Q: The target is a YD repeat-containing protein from Amphritea, with this sequence: MADLQKYNHFYLSYSGIKLPLKLVGPLELSEIENRNTFFASIEDDQGRVTEIAKVVYNEIELHHHYRYHDDDQSLVEAVITADGETHTIQY

The starting binder is a nanobody, numbered sequentially along its chain: QVQLQESGGGLVQPGGSLRLSCAASGSIARYSEVGWYRQAPGKQREPVAISFGSVYPGYAEPVKGRFTISRDNAQNKVYLQMNSLKPEDTAVYYCWLQNPRTNEESWGQGTQVTVSS

Folding the sequences together gives this model.
């Protein structure tokens, strides 16, 4: 069972293909109890998304980790894990 | 300032294939996000495929499995192979890149793709 305790925002899906992913369809914690598939995220103290997980049947199927330049929304790095492979994108 | 020019558009029957090319006036190797957008009549311009670095492609859901993006940093070109084309793919296709430090975008002038019987 995936450890979901560190995530504090939940969503139905995402839109577009640019990084960071734009998560859409906010869900309350009670709404994920009966769902097989949803997205979860962590934000830093500036409100920037630093982690995204796609959860399917209580397993993380897709994971993104984002690192940003200090005082703006520009990415330094995105690390994507999917299908057993990890890809690192330098910005 | 990098300039982009698309080619390879045209009229094709449903189920057909086209390969779009984008020639850049300068180096694209330092651009982490290079790709293709499209705009159908009456719709907003939308991303189709983005090459993240030279190693990871992203695709819009309607084109997954049918379109393939690639880039050639040595020749400063970006390609979009479009297979199993549908009338819904009819649009002007734009080559695009974004400078990761300045957020400055560069756009081509577009190439028309029409999928029709």

A: All the structures and binding outcomes discussed here are computed predictions, not measurements.

Q: The first design combines E33W, V55S and W96E. The binder's E33, in CDR1, hydrogen-bonds to and rests against target Y91. V55 in CDR2 grazes target H87 and T88, and W96 in CDR3 lies against target K18. Is binding up, down or flat?

A: Predicted binding is far down, and the model cannot place the binder reliably. Losing the Y91 bond and the aromatic surface beside K18 could both matter, but their effects can't be separated.

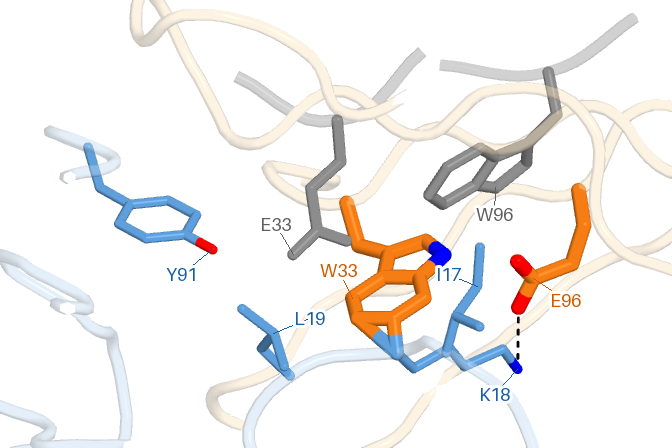
E33W and W96E near target I17, K18, L19 and Y91, with old side chains gray, new ones orange and target residues blue. The close-ups each come from a single predicted structure, whose polar contacts are dashed; the description keeps to bonds found in a majority of the models.

Q: The binder's S32, in CDR1, hydrogen-bonds to the backbone of target Q90 and touches Y91. Before I put S32D on the order sheet, does it hurt binding?

A: Yes, binding is predicted to suffer, and no clear pose emerges. In this arrangement, a charged aspartate may be a poor substitute for a small hydroxyl next to the target's backbone.

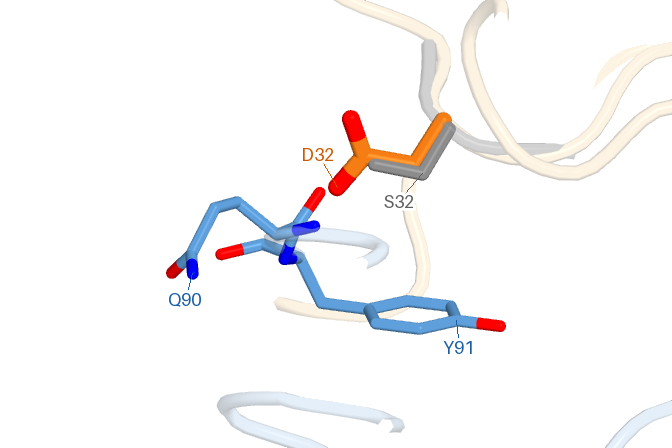
S32D overlaid on the earlier design's pose, beside target Q90 and Y91.

Q: Suppose S32D comes with Y56F and Q98R. The binder's Y56, in CDR2, sits against target I80, H87 and I89, and Q98 in CDR3 hydrogen-bonds to target K18. Is this a stronger binder than the starting design?

A: No, it is modelled as weaker, with an uncertain placement. Arginine could be repelled by K18, though S32D is already unfavorable by itself.

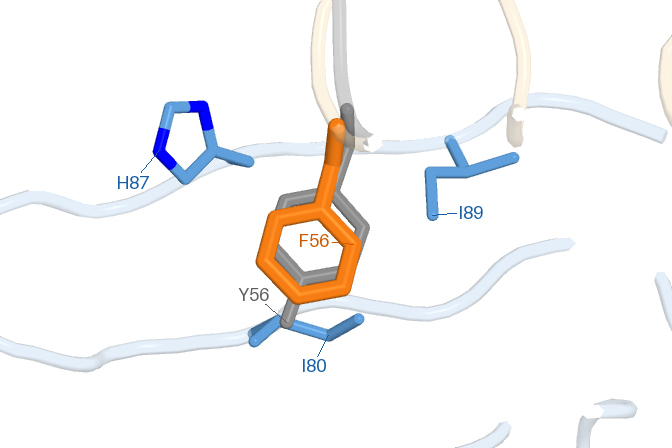
Y56F overlaid on the earlier design's pose, with target I80, H87 and I89.

Q: What about Y56F alone, changing only the ring against target I80, H87 and I89: good idea or bad idea?

A: A bad idea here, since predicted binding drops and the binder finds no settled position. Phenylalanine lacks only the hydroxyl, so that group seems useful in the starting design, although the contacts don't show why.

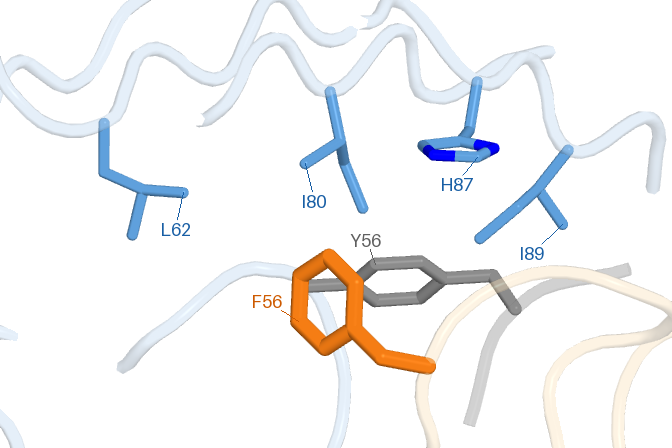
Y56F with target L62, I80, H87 and I89.

Q: Another design joins Y56F with F52Y and G58N, all in CDR2. The binder's F52 lies against target L19 and I89, while G58 only brushes target I17. How does it compare with the starting design?

A: It is predicted to bind far better and becomes the best design so far, so all three mutations carry forward. The pose shifts. Y52 hydrogen-bonds to the backbone of target I17 and L19 and packs against L19, I80 and I89. F56 now sits among target L21, L62, H64 and I80. N58 hydrogen-bonds to target Y14 and the backbone of G16 and I17, while resting against Y14 and I17.

Elsewhere, binder Y37 gains a hydrogen bond to target K18, and V55 meets target I80. Binder S32 leaves target Q90 and Y91 for I89, and E33 no longer packs against Y91. The new polar groups plausibly anchor the target's loop while phenylalanine fills a largely hydrophobic patch, but no single mutation can take the credit.

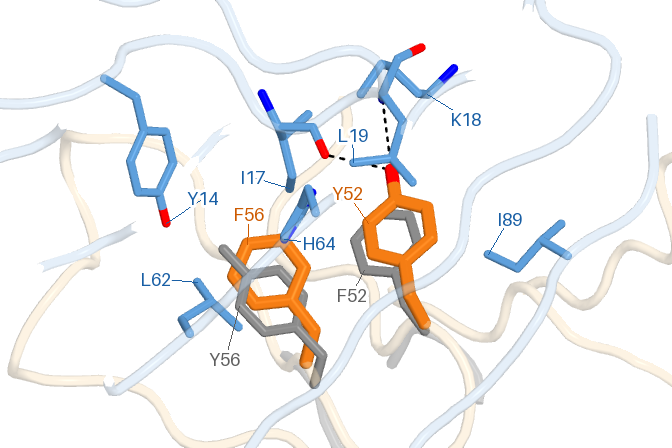
F52Y and Y56F, with the earlier binder overlaid on this design's pose, near target Y14, I17, L19, L62, H64 and I89.

Q: Now take I50F, Y52F and R101I. The binder's I50, in CDR2, touches target I17 and K18, and Y52 bonds to that loop's backbone. R101 in CDR3 lies against target Q90, their backbones hydrogen-bonded. Which way does affinity move?

A: Sharply downward in the prediction, with no dependable pose. Y52F removes the hydroxyl that can bond to the loop, and F50 may crowd the same spot, though any of the three could contribute.

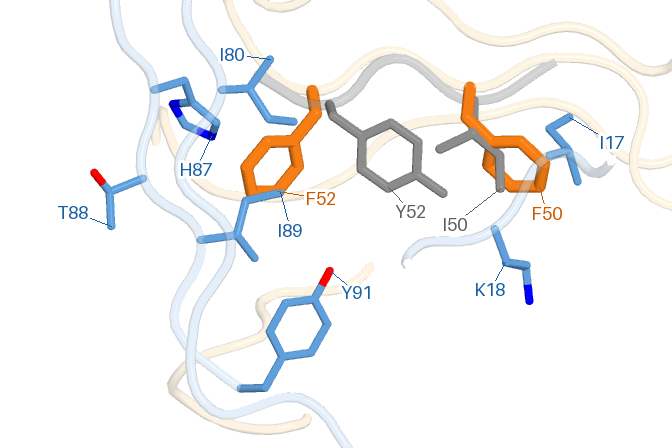
Y52F and I50F overlaid on the earlier design's pose, near target I17, K18, I80 and I89.

Q: Consider S32R, F56E and N58M. The binder's S32 touches target I89, F56 fills the patch around target L21 and L62, and N58 bonds to target Y14, G16 and I17. Up, down or flat?

A: Far down, according to the model, which leaves the complex unresolved. A carboxylate is probably costly among hydrophobic side chains, and methionine cannot reproduce asparagine's hydrogen bonds.

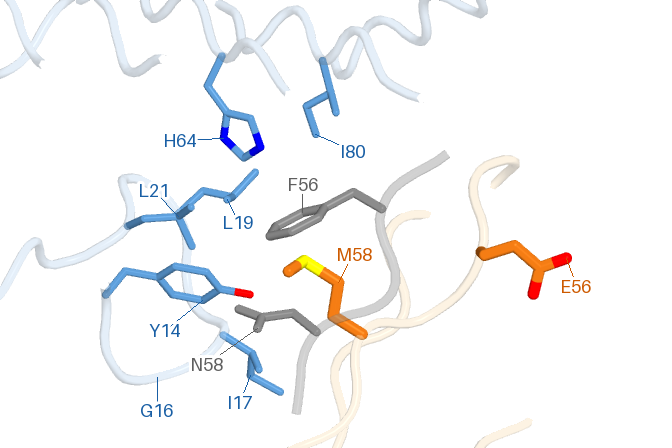
N58M and F56E near target Y14, G16, I17, L21, H64 and I80.

Q: Y52I replaces the binder tyrosine that bonds to the target's loop and touches its L19, I80 and I89. Before I order it, does it hurt binding?

A: Yes, predicted binding suffers badly, and no convincing pose remains. Hydrophobicity alone seems insufficient here, as isoleucine has neither the ring's reach nor its hydroxyl.

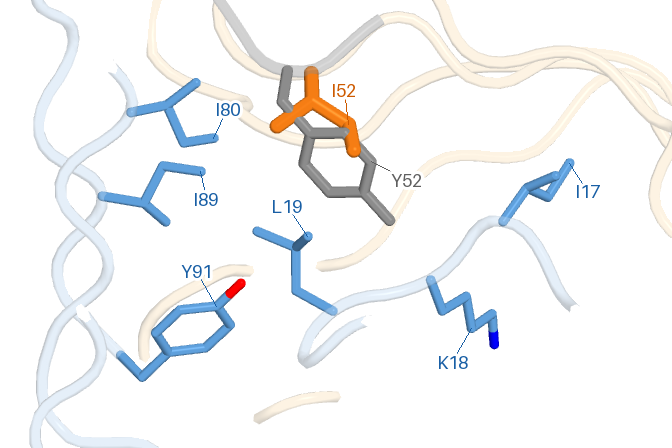
Y52I with target I17, K18, L19, I80, I89 and Y91.

Q: With the binder's S32 now against target I89, does S32D give a stronger binder than the best design so far?

A: Yes, it is predicted to be stronger, and D32 is kept. It stays against I89 and adds a hydrogen bond to target H87. The same mutation is unfavorable in the starting design, so the likely difference is the shifted pose, which offers the carboxylate a histidine partner.

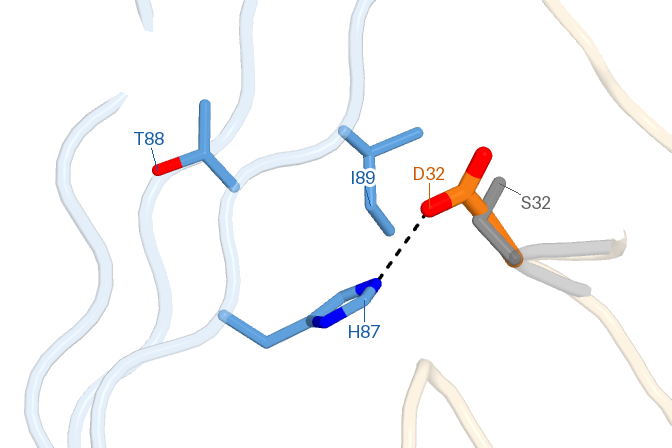
S32D beside target H87, T88 and I89.

Q: The binder's E105, in CDR3, makes no lasting contact with the target. Is E105L a good idea or a bad one?

A: A bad one: computed binding drops steeply, and the placement becomes uncertain. The contacts don't explain this. An effect on the shape of CDR3 is possible, but that is a guess.

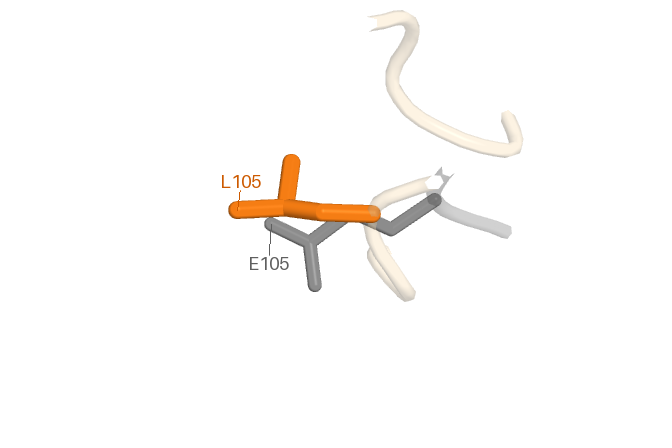
E105L overlaid on the earlier design's pose, with no target residue close enough to draw.

Q: F56Y restores the binder's original tyrosine where phenylalanine touches target L21, L62, H64 and I80. How does that compare with the best design so far?

A: It is expected to bind far worse, and has no well-defined pose. The hydroxyl may be hard to fit or bury in this patch. In the starting design, where tyrosine is preferred, the ring has mostly different neighbors, which could explain the reversal.

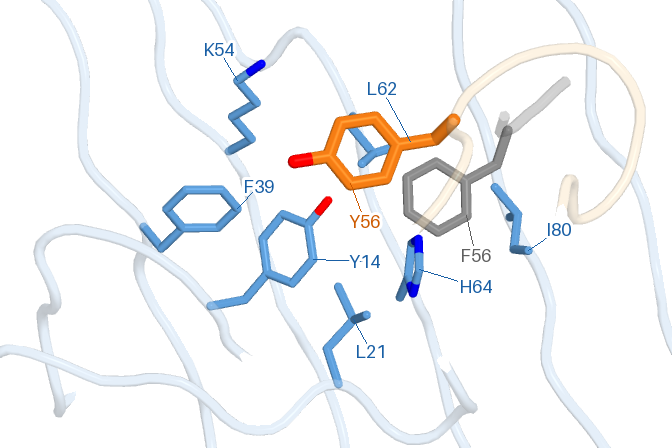
F56Y among target Y14, L21, F39, K54, L62, H64 and I80.

Q: The binder's Y52 bonds to the backbone of target I17 and lies against L19, I80 and I89. Which direction does affinity take with Y52S?

A: Predicted affinity moves a long way downward, without a reliable pose. Serine keeps a hydroxyl, but is probably too short to reach the loop or cover the hydrophobic residues.

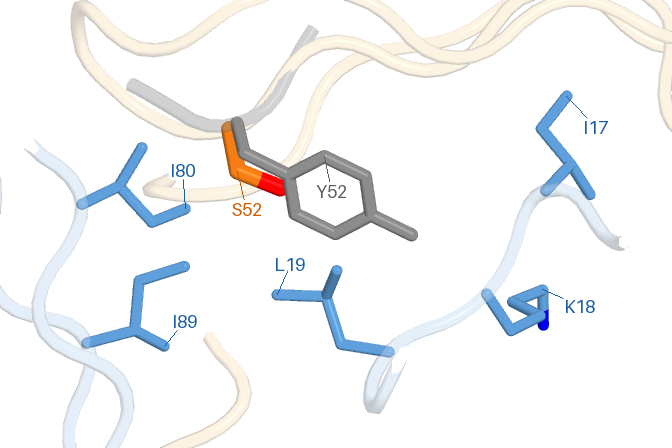
Y52S overlaid on the earlier design's pose, with target I17, K18, L19, I80 and I89.

Q: How about D32T, G53Y and R101Y? The binder's D32 bonds to target H87, G53 in CDR2 skims that same histidine, and R101 pairs with the backbone of target Q90. Up, down or flat?

A: Far down in the model, which settles on no clear complex. Threonine may lose the H87 bond, and tyrosine may not fit where glycine sits, but the blame can't be divided among the three.

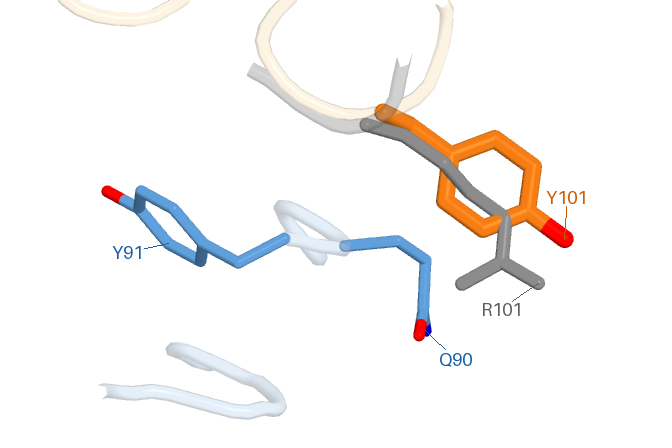
R101Y beside target Q90 and Y91.

Q: Take N58R, Y59I and R101K. The binder's N58 bonds to target Y14, G16 and I17, Y59 in CDR2 just reaches I17, and R101 rests against target Q90. If I order this one, should I expect binding to suffer?

A: Yes, the predicted loss is large, and the pose is in doubt. Lysine is a conservative replacement, so the likelier suspect is a long arginine displacing asparagine's close-range bonds, although it isn't tested alone.

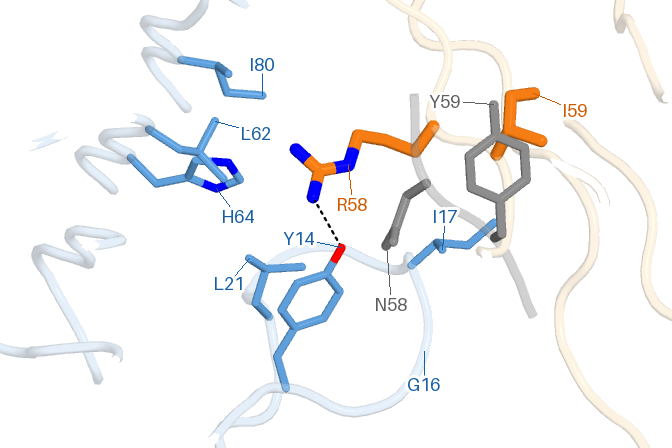
N58R and Y59I near target Y14, G16, I17 and L21.

Q: N58Y and Y59M change those same binder residues by target I17, and P100L replaces a CDR3 proline lying against target I89 and Y91. Do they together give a stronger binder than the best design so far?

A: No, a much weaker one by prediction, with no trustworthy placement. The amide at 58 is again missing, and losing proline may also loosen CDR3.

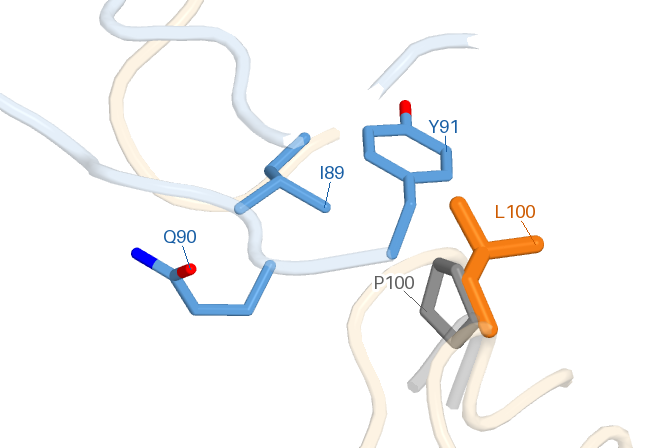
P100L overlaid on the earlier design's pose, with target I89, Q90 and Y91.

Q: The binder's I50 touches target I17 and K18, G53 lightly meets target H87, and R101 pairs with target Q90. Are I50L, G53S and R101Q together a good idea or a bad one?

A: A bad one, as modelled binding falls sharply and no firm pose appears. The changes look mild, and the contacts single out no cause. Isoleucine's branching, glycine's small size or arginine's packing could each matter.

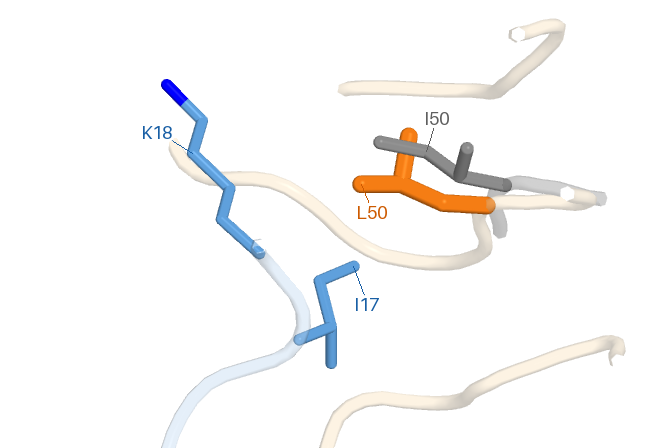
I50L beside target I17 and K18.

Q: Which design is best overall?

A: The one carrying S32D, F52Y, Y56F and G58N. It is predicted to bind far better than the start, and its interface is modelled with confidence: QVQLQESGGGLVQPGGSLRLSCAASGSIARYDEVGWYRQAPGKQREPVAISYGSVFPNYAEPVKGRFTISRDNAQNKVYLQMNSLKPEDTAVYYCWLQNPRTNEESWGQGTQVTVSS

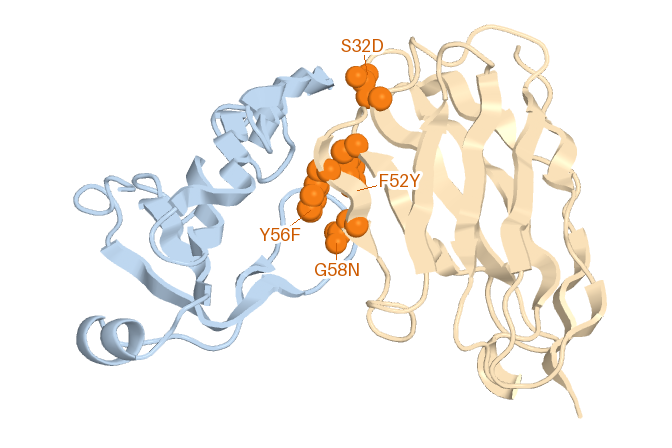
The whole final complex, with the target pale blue, the binder pale orange and the side chains that differ from the start as orange spheres.

Q: What does this target want from a binder?

A: The predictions favor a CDR2 that covers the hydrophobic face of the target's strands while hydrogen-bonding to the adjoining loop. That means tyrosine at binder position 52, spanning target L19, I80 and I89 and reaching the I17 backbone. It also means phenylalanine at 56 against target L21, L62, H64 and I80, and asparagine's short amide at 58 for target Y14, G16 and I17. Given that pose, they favor aspartate at 32 beside target H87.

Around this core, the binder's P47, I50, V55 and P100 supply nonpolar packing. Its E33 and Y37 hydrogen-bond to target Y91 and K18 respectively, and its R101 backbone pairs with target Q90.

In this pose, the predictions disfavor a small or aliphatic residue at 52, tyrosine at 56, and leucine at 105 despite that position's lack of steady contact. Replacing binder I50, G53, N58 or R101 also looks risky, though that evidence comes only from combined mutations. The preferences at 32 and 56 reverse between the starting and later designs, so each is best judged together with its neighbors and the pose.